The binder covers a patch of antibiotic biosynthesis monooxygenase from Sphingomonadales where a helical stretch runs through a short loop into a strand. The helices offer a mix of polar and hydrophobic side chains, the loop carries a pair of prolines, and the strand alternates charged and nonpolar residues.

Target sequence: MIIITGSASIAEESMAEALRIGCEHSARSRSEPGCISHNCYIDAEDRNVIRFYEQWQDMAAVQGHFAVPESQQFVGQINALADSPPKIELFRAEALDAPF

The binder is a nanobody, with variable loops CDR1, CDR2 and CDR3, and it starts from this sequence: EVQLVESGGGVVQPGRSLRLSCAASGFDFDFREMHWVRQAPGKGLEWIGNIWLILSPYYNPSLKSLVTISRDDSTNTLYLQMNSLRAEDTAIYYCAREKLLTPHHELDYWGKGTLVTVSS

Predicted starting complex, target first:
């Protein structure tokens, strides 16, 4: 399983637009092959930070996701709204049986 | 061994275009965030922009009309296209790799740079 985390700092006047395109991107992404989850959030402690949390079955699904033209357009749209470079990280992960 | 080797620098006339290359080896280039940075004579470092995968790059706002960053993961190569060059674009141009697992963008490996001189 692959986890993707993303974040971008967005000026207050652009945040409504960033959320709109971010939610549309997540909704479209959830129907892609190998998408387990894809969601868009506001940082509870910094209302100028939009965050993404994504779970993908494998790296082939991730590569397919970033090859989708609408995903590439989304990255361009967020970059245009961000006031600093967005941060994206990938993790190879395995689900655990947690007792809590 | 991680290596980043810039090439394509040289003397160029004002108003011309130039493409720089950065050959990467010794690490998985495909998913690493890569940067271009320059240093003009007697000046500090100036960040040009970054790129993650083949996605839309993020540019220094003061340079975005001049430059295009791209990458070719099949050849492990990062590119910087510069257009309408000016004398003030004379600098050493570096490619750099972003460090993993940091709260901010930090660069952990740098090339030796390639000199671009814009002169009549």
């Amino acid at each position: 399983m692959i986890i993707i985390t993303g974040s971008a700092s967005i000026a207050e006047e652009s945040m409504a637009e960033a959320l709109r395109i971010g939610c549309e991107h997540s909704a479209r992404s959830r129907s892609e092959p190998g998408c387990i989850s894809h969601n868009c959030y506001i940082d509870a402690e910094d209302r100028n930070v939009i965050r993404f949390y994504e779970q993908w079955q494998d790296m082939a699904a991730v590569q397919g996701h970033f090859a989708v033209p609408e995903s590439q357009q989304f990255v361009g749209q967020i970059n245009a709204l961000a006031d600093s470079p967005p941060k994206i990280e990938l993790f190879r992960a395995e689900a655990l049986d947690a007792p809590f | 061994e991680v290596q980043l080797v810039e090439s394509g620098g040289g003397v160029v006339q004002p108003g011309r275009s130039l493409r720089l290359s950065c050959a990467a080896s010794g690490f998985d280039f495909d998913f690493r965030e890569m940067h271009w940075v320059r240093q003009a004579p007697g000046k500090g470092l100036e960040w040009i922009g970054n790129i993650w995968l083949i996605l839309s790059p993020y540019y220094n706002p003061s340079l975005k009309s001049l430059v295009t960053i791209s990458r070719d993961d099949s050849t492990n190569t990062l590119y910087l296209q510069m257009n309408s060059l000016r004398a003030e674009d004379t600098a050493i141009y570096y490619c750099a790799r972003e460090k993993l697992l940091t709260p901010h963008h930090e660069l952990d490996y740098w090339g030796k740079g390639t000199l671009v001189t814009v002169s009549s």

At the start, CDR1 meets the target around M59 and Q63, CDR2 spans from target F66 to the loop at A82 to P86, and CDR3 lies along the strand around target K87. Each trial makes replacements in the parent, meaning the best binder so far. All structures and binding outcomes here are computed, and only experiments could confirm them.

Trial 1: What does Y58L do in CDR2?

Result: The variant is predicted to bind much more weakly. In the parent, Y58 rests against target N79, A82, S84, P85 and P86 and hydrogen bonds to the backbone of A82 and S84. With leucine, the binder has no reliable placement, which suggests that a branched side chain cannot stand in for a flat ring here.

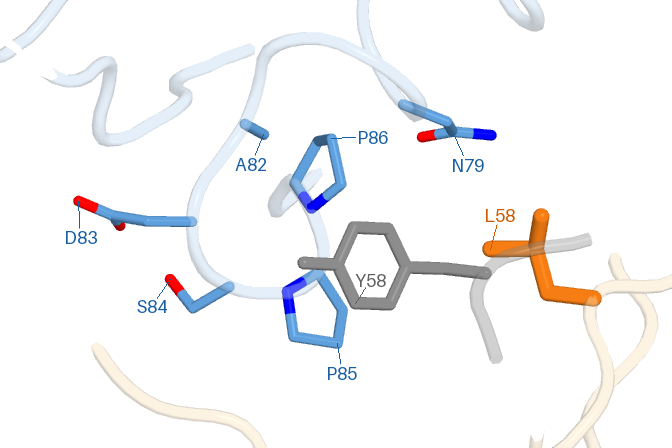
Y58L beside target N79 and A82 to P86, with the old side chain in gray, the new one in orange and target residues in blue. Only one of the repeated predictions is pictured each time, with dashes for its possible hydrogen bonds; some don't hold up in repeat predictions, and the text doesn't count them.

Trial 2: How does L53F + Y58I fare?

Result: The predicted effect is strongly negative. The parent's L53 touches target F66 while Y58 covers the loop, but the variant finds no convincing binding position. Losing the ring at 58 is a plausible cause, although the effect of the larger residue at 53 cannot be separated from it.

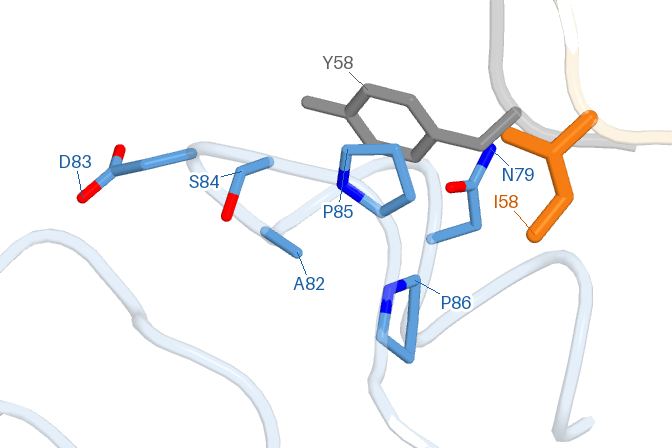
Y58I next to target N79 and the loop from A82 to P86.

Trial 3: What happens with K99G in CDR3?

Result: This replacement is predicted to impair binding severely. Binder K99 only grazes target K87, so direct contacts do not explain why the complex becomes uncertain. Glycine frees the backbone and may leave CDR3 less able to hold its shape.

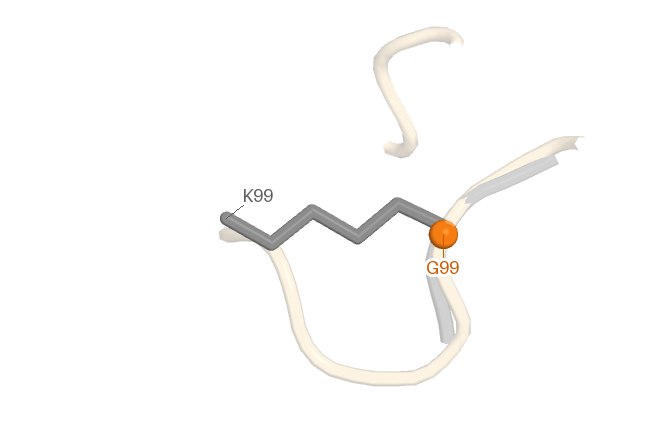
K99G, with the variant laid onto the parent's pose and no target residue near enough to draw.

Trial 4: What comes of P57S + E98L + H105R?

Result: The modelled interface deteriorates sharply, leaving no trustworthy pose. In the parent, E98 forms a salt bridge with target K87, H105 hydrogen bonds to the backbone of target P85 and P86, and P57 brushes target N79. Removing an acid and adding an arginine near a target lysine could be electrostatically unfavorable, but no single replacement can be blamed.

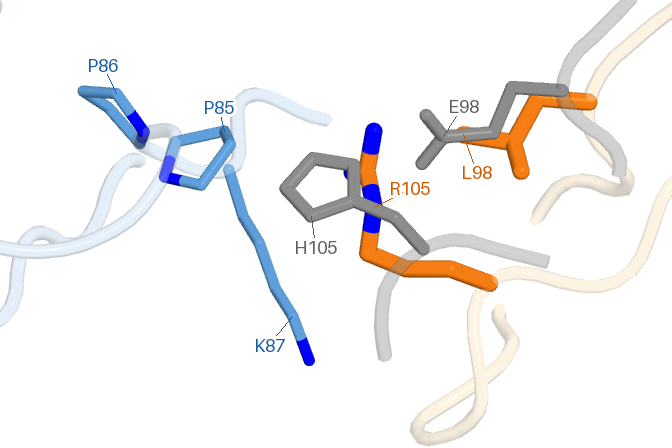
H105R and E98L around target P85, P86 and K87.

Trial 5: What is the effect of S56A in CDR2?

Result: Predicted binding is essentially unchanged, and the parent stays. Alanine keeps the backbone hydrogen bond that serine makes with target N79, so the serine hydroxyl appears dispensable.

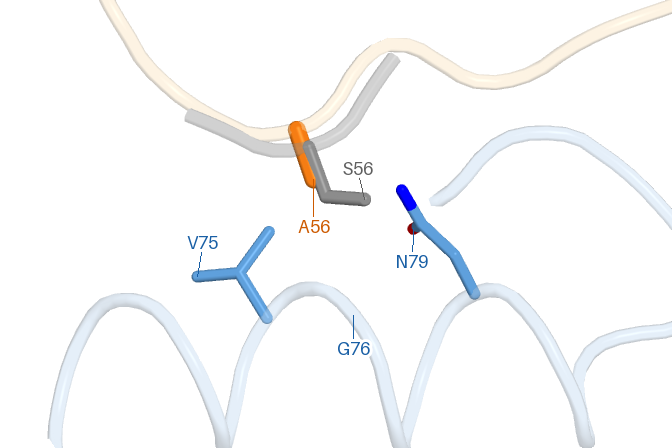
S56A alongside target V75, G76 and N79.

Trial 6: How does the binder respond to W52E + E98W?

Result: The modelled interaction gets far weaker, with no dependable binding position. The parent's W52 lies against the hydrophobic target residues F66, I88 and L90, where a glutamate would probably be costly to bury. Tryptophan at 98, meanwhile, cannot form the salt bridge with target K87. Either change could contribute.

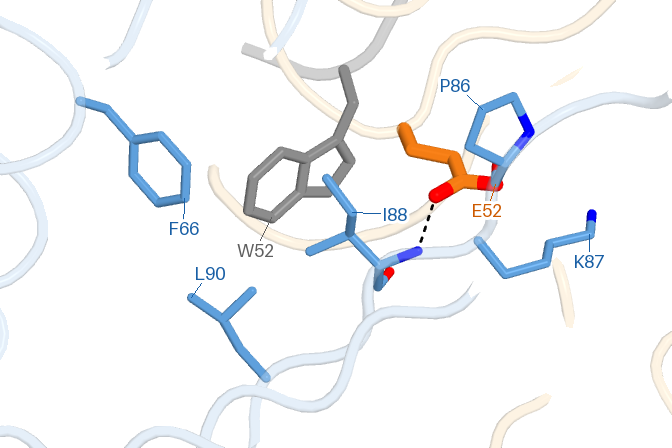
W52E among target F66, P86, K87, I88 and L90.

Trial 7: What about P57L + H105Q?

Result: The pair is predicted to impair binding greatly, and the variant cannot be placed with confidence. Binder P57 makes little contact, whereas H105 fits against target P85 and K87 and bonds to the loop backbone. Glutamine can also hydrogen bond, but may lack the shape of the histidine ring. Losing the proline could loosen CDR2 as well.

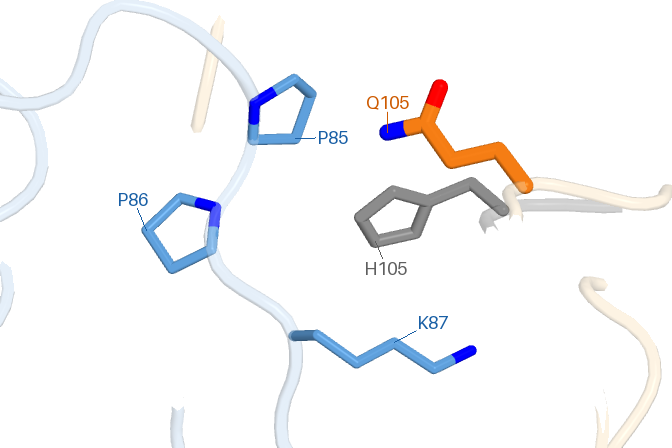
H105Q overlaid on the parent's pose, near target P85, P86 and K87.

Trial 8: What does T102W + H105W do in CDR3?

Result: Binding is predicted to be much weaker. The parent has a backbone hydrogen bond from T102 to target K87, with H105 tucked in nearby, while the variant has no credible pose. The bulky tryptophans may keep CDR3 from approaching the strand closely enough.

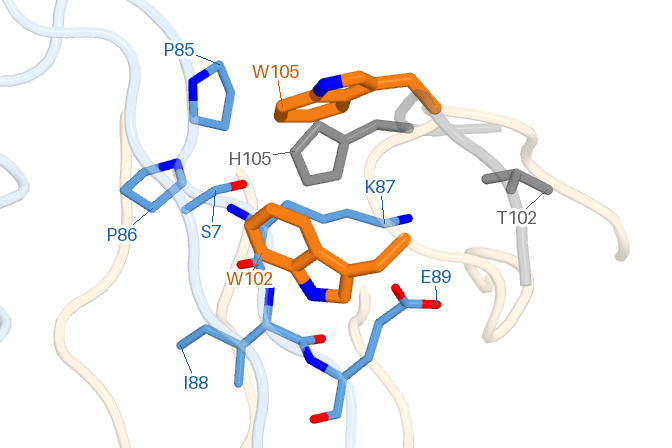
H105W and T102W on the parent's pose, with target S7 and P85 to E89.

Trial 9: Where does S56T + Y58V + E98P lead?

Result: The modelled interface deteriorates badly, and the binder's position becomes uncertain. Valine removes the ring that covers the target loop, and proline removes the charge that pairs with target K87. Threonine adds a branch beside the backbone bond to target N79. Their individual costs are unresolved.

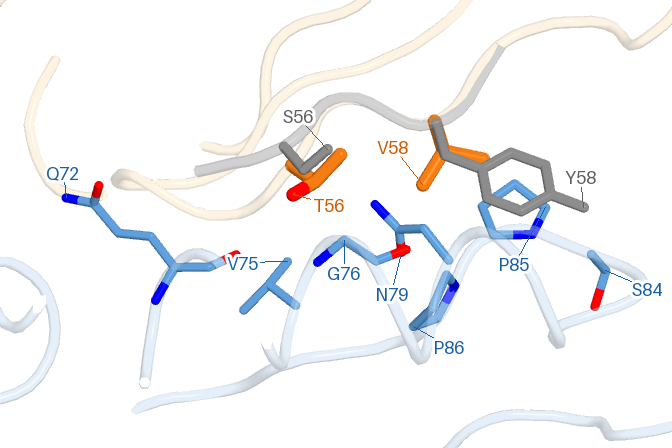
Y58V and S56T on the parent's pose, with target residues including V75, N79, P85 and P86.

Trial 10: How does W52L + Y58F fare in CDR2?

Result: The variant is predicted to bind more tightly and becomes the parent. F58 loses tyrosine's hydrogen bonds but still sits against target N79, S84, P85 and P86, suggesting that the ring matters more than the hydroxyl. The smaller L52 keeps target I88 and gives up F66 and L90. Elsewhere, binder I54 gains target F66 and A67, while binder F31 leaves target L90. Neither replacement can be credited alone.

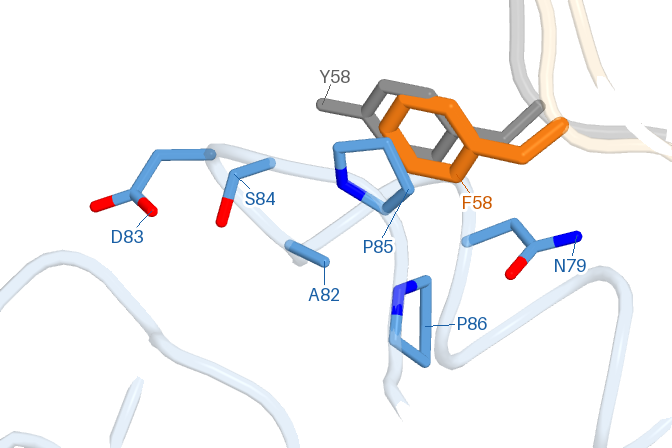
Y58F against target N79 and A82 to P86.

Trial 11: What follows from N50D + P57E?

Result: The predicted effect is negative. D50 makes fuller contact with target P85 than asparagine does, and E57 keeps the backbone hydrogen bond to target N79. Binder L55 and K99 pick up target Q72 and K87 respectively, but binder I54 loses target F66 and A67. That lost packing, or the cost of bringing an acid against a proline, may outweigh the gains.

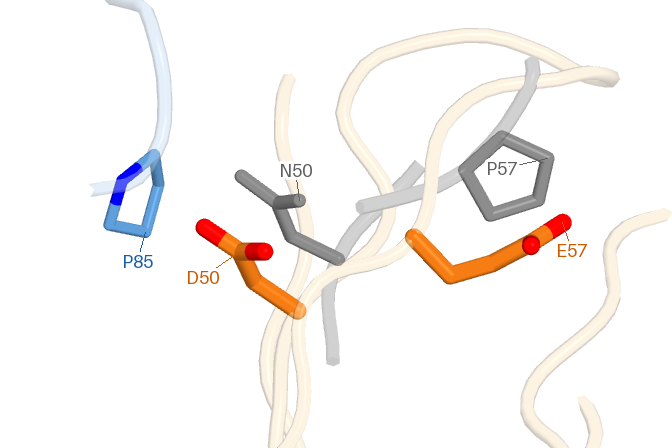
P57E and N50D, shown with target P85.

Trial 12: What happens with P57H + F58H + H104E?

Result: The modelled interaction gets much weaker. H58 keeps target N79 but loses S84, P85 and P86, perhaps because a smaller, more polar ring suits the prolines poorly. H57 loses the backbone bond to target N79, while E104 retains the one to target K87. Binder I54 also leaves target F66 and A67, and new contacts from binder L55, K99 and L100 do not appear to compensate.

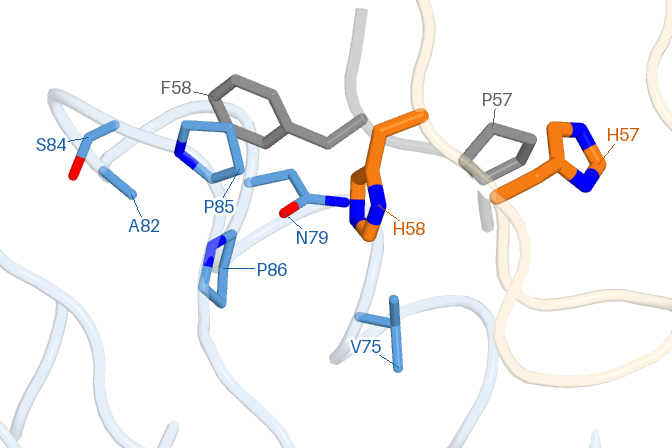
F58H and P57H near target V75, N79, A82 and S84 to P86.

Trial 13: What is the effect of F31L + I54V?

Result: The modelled interface improves, and both replacements carry forward. Where F31 touches only target M59, L31 also reaches L90 and R92, and V54 preserves the contacts with target F66 and A67. Binder D28 gains a salt bridge to target R92, L53 meets target V62, and K99 adds a backbone bond to target K87. These gains may outweigh the packing that binder W47 and F58 lose on the target loop.

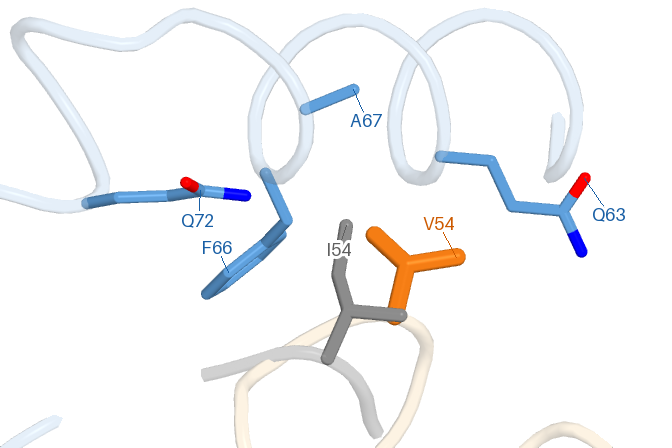
I54V beside target Q63, F66, A67 and Q72.

Trial 14: What comes of L31F + L52W + L101G?

Result: The combination is predicted to improve binding, making it the new parent. The pose shifts as the aromatics return. F31 contacts target M59 and Q63, leaving L90 and R92, and W52 adds target F66 to I88 and L90. G101 only skims target E89, without leucine's backbone bond there or its packing on target F91.

Binder W47 regains target P85, and binder S56 and P57 form backbone bonds to target N79. The salt bridge from binder D28 goes, as do the contacts of binder L53 with target V62 and L90. Better overall seating may explain the gain.

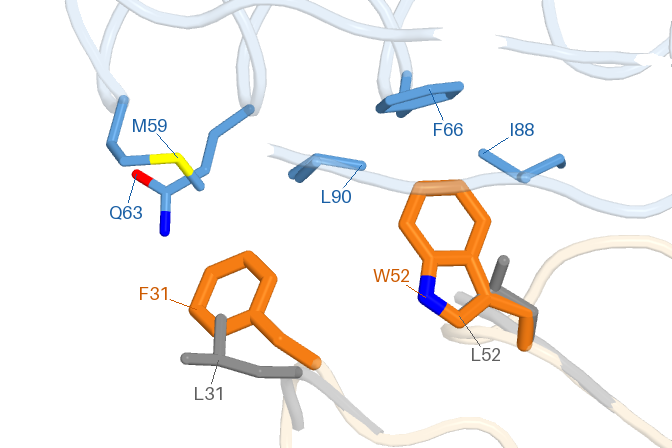
L31F and L52W, with the old binder laid onto the new pose, near target M59, Q63, F66, I88 and L90.

Trial 15: How does the binder respond to S56M + F58S + H105R?

Result: It is predicted to bind far more weakly, and no reliable complex emerges. Serine is too small to reproduce F58's spread over target N79 and the loop. Arginine may not match H105's bonds to the backbone of target P85 and P86, and methionine adds bulk near target N79. The hold on this region is probably disturbed from several sides.

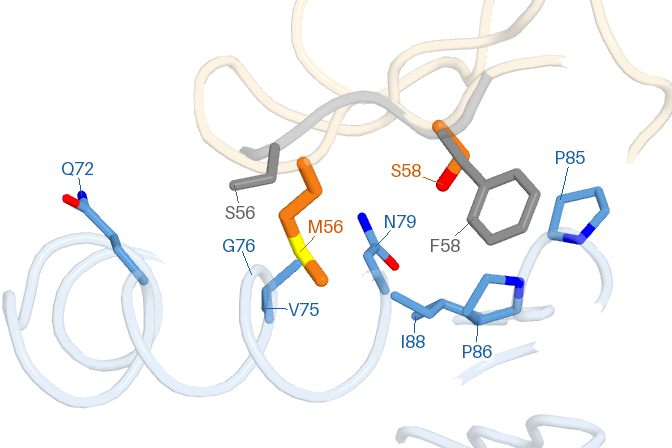
F58S and S56M on the parent's pose, with target residues including V75, N79, P85 and P86.

Trial 16: What does E33D do in CDR1?

Result: The predicted effect is positive, and D33 joins the parent. E33 hardly reaches target P86, and the shorter aspartate has no stable target contact. Binder F31 gains target F66, while W52 loses target L90 and L55 loses target F66 and V75. These contacts do not clearly explain the improvement. Possibly it helps to draw an unpaired charge back from the interface.

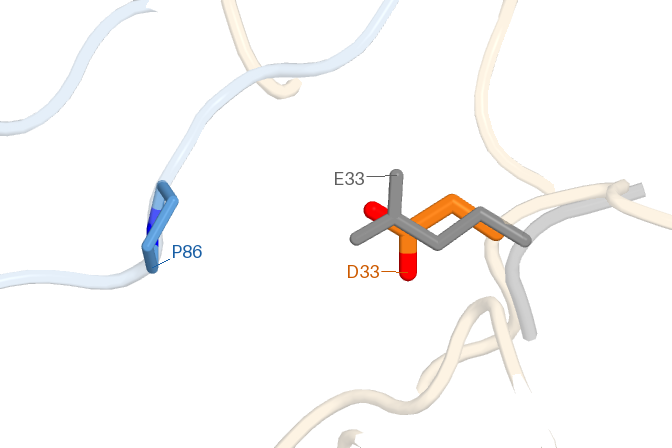
E33D, shown with target P86.

Trial 17: What about F31N?

Result: The modelled interaction gets much weaker. F31 lies against target M59, Q63 and F66, whereas asparagine makes no lasting contact. Packing in CDR2 also rearranges, gaining target L90 and V75 but losing contacts with Q72 and N79. Since this replacement comes alone, it is good evidence that the helical patch favors a sizeable hydrophobic partner.

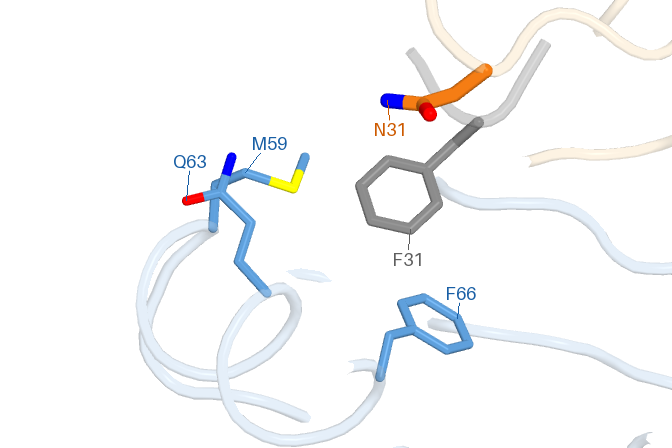
F31N facing target M59, Q63 and F66.

Trial 18: Where does W52H + S56T + F58Y lead?

Result: The predicted effect is strongly negative. H52 keeps target I88 but loses F66 and V75, and T56 loses the backbone bond to target N79. Y58 recovers hydrogen bonds to target A82 and S84, though it no longer packs against N79. Binder L55 lets go of target Q72, and binder H105 of target P86. Because the starting design accommodates tyrosine, the replacements at 52 and 56 are the likelier causes.

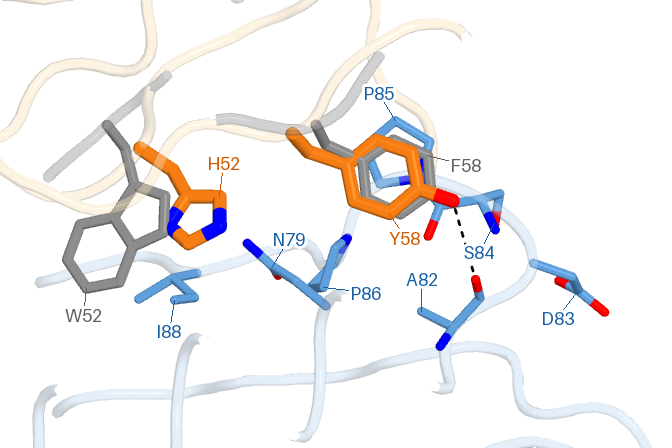
F58Y and W52H with target N79, A82 to P86, and I88.

Trial 19: How does F58R + P103N fare?

Result: The pair is predicted to impair binding severely, leaving the pose uncertain. Arginine puts a flexible, charged chain where F58's ring covers the target prolines. Binder P103 only brushes target K87 and E89, so any cost of replacing it may come through the shape of CDR3.

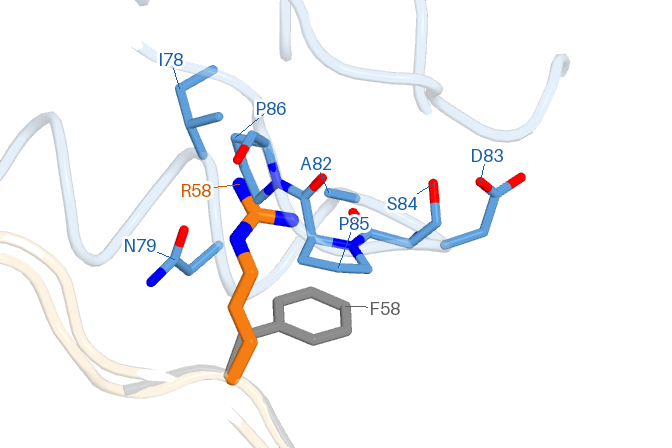
F58R on the parent's pose, beside target I78, N79 and A82 to P86.

The best design overall comes from trial 16. It differs from the start by E33D + I54V + Y58F + L101G and is predicted to bind much more tightly, with a confidently modelled interface.

Final sequence: EVQLVESGGGVVQPGRSLRLSCAASGFDFDFRDMHWVRQAPGKGLEWIGNIWLVLSPFYNPSLKSLVTISRDDSTNTLYLQMNSLRAEDTAIYYCAREKLGTPHHELDYWGKGTLVTVSS

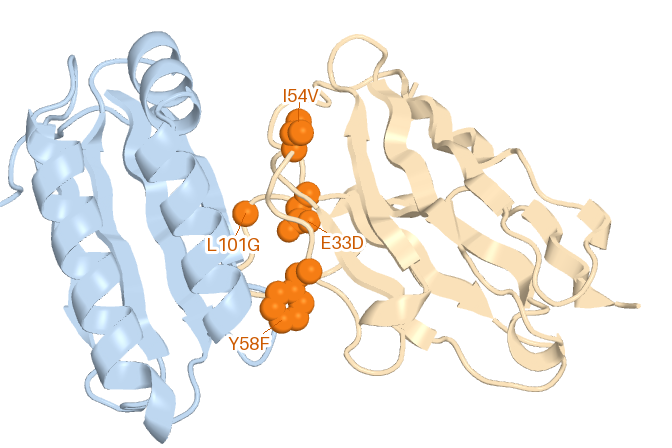
The whole final complex, with the target in pale blue, the binder in pale orange and side chains that differ from the start as orange spheres.

For this target, the predictions favor hydrophobic cover of the helices and a flat aromatic ring on the loop. Binder F31 meets target M59, Q63 and F66, and binder W52 spans target F66, V75 and I88. Leucine is tolerated at both positions, while every variant with a polar residue there fares much worse. Binder position 58 favors phenylalanine or tyrosine over target N79 and the prolines P85 and P86.

Along the loop and strand, the favored designs keep binder H105 bonded to the target backbone, binder E98 paired with target K87, and backbone bonds from binder T102 and H104 to that same lysine. Small residues suit binder position 56, and aspartate is preferred to glutamate at 33.

The predictions argue against aliphatic, small polar or charged residues at binder position 58, and against glycine at 99 despite the slight contact there. They also discourage replacing binder E98 or H105, with the caution that those positions change only in combination with others.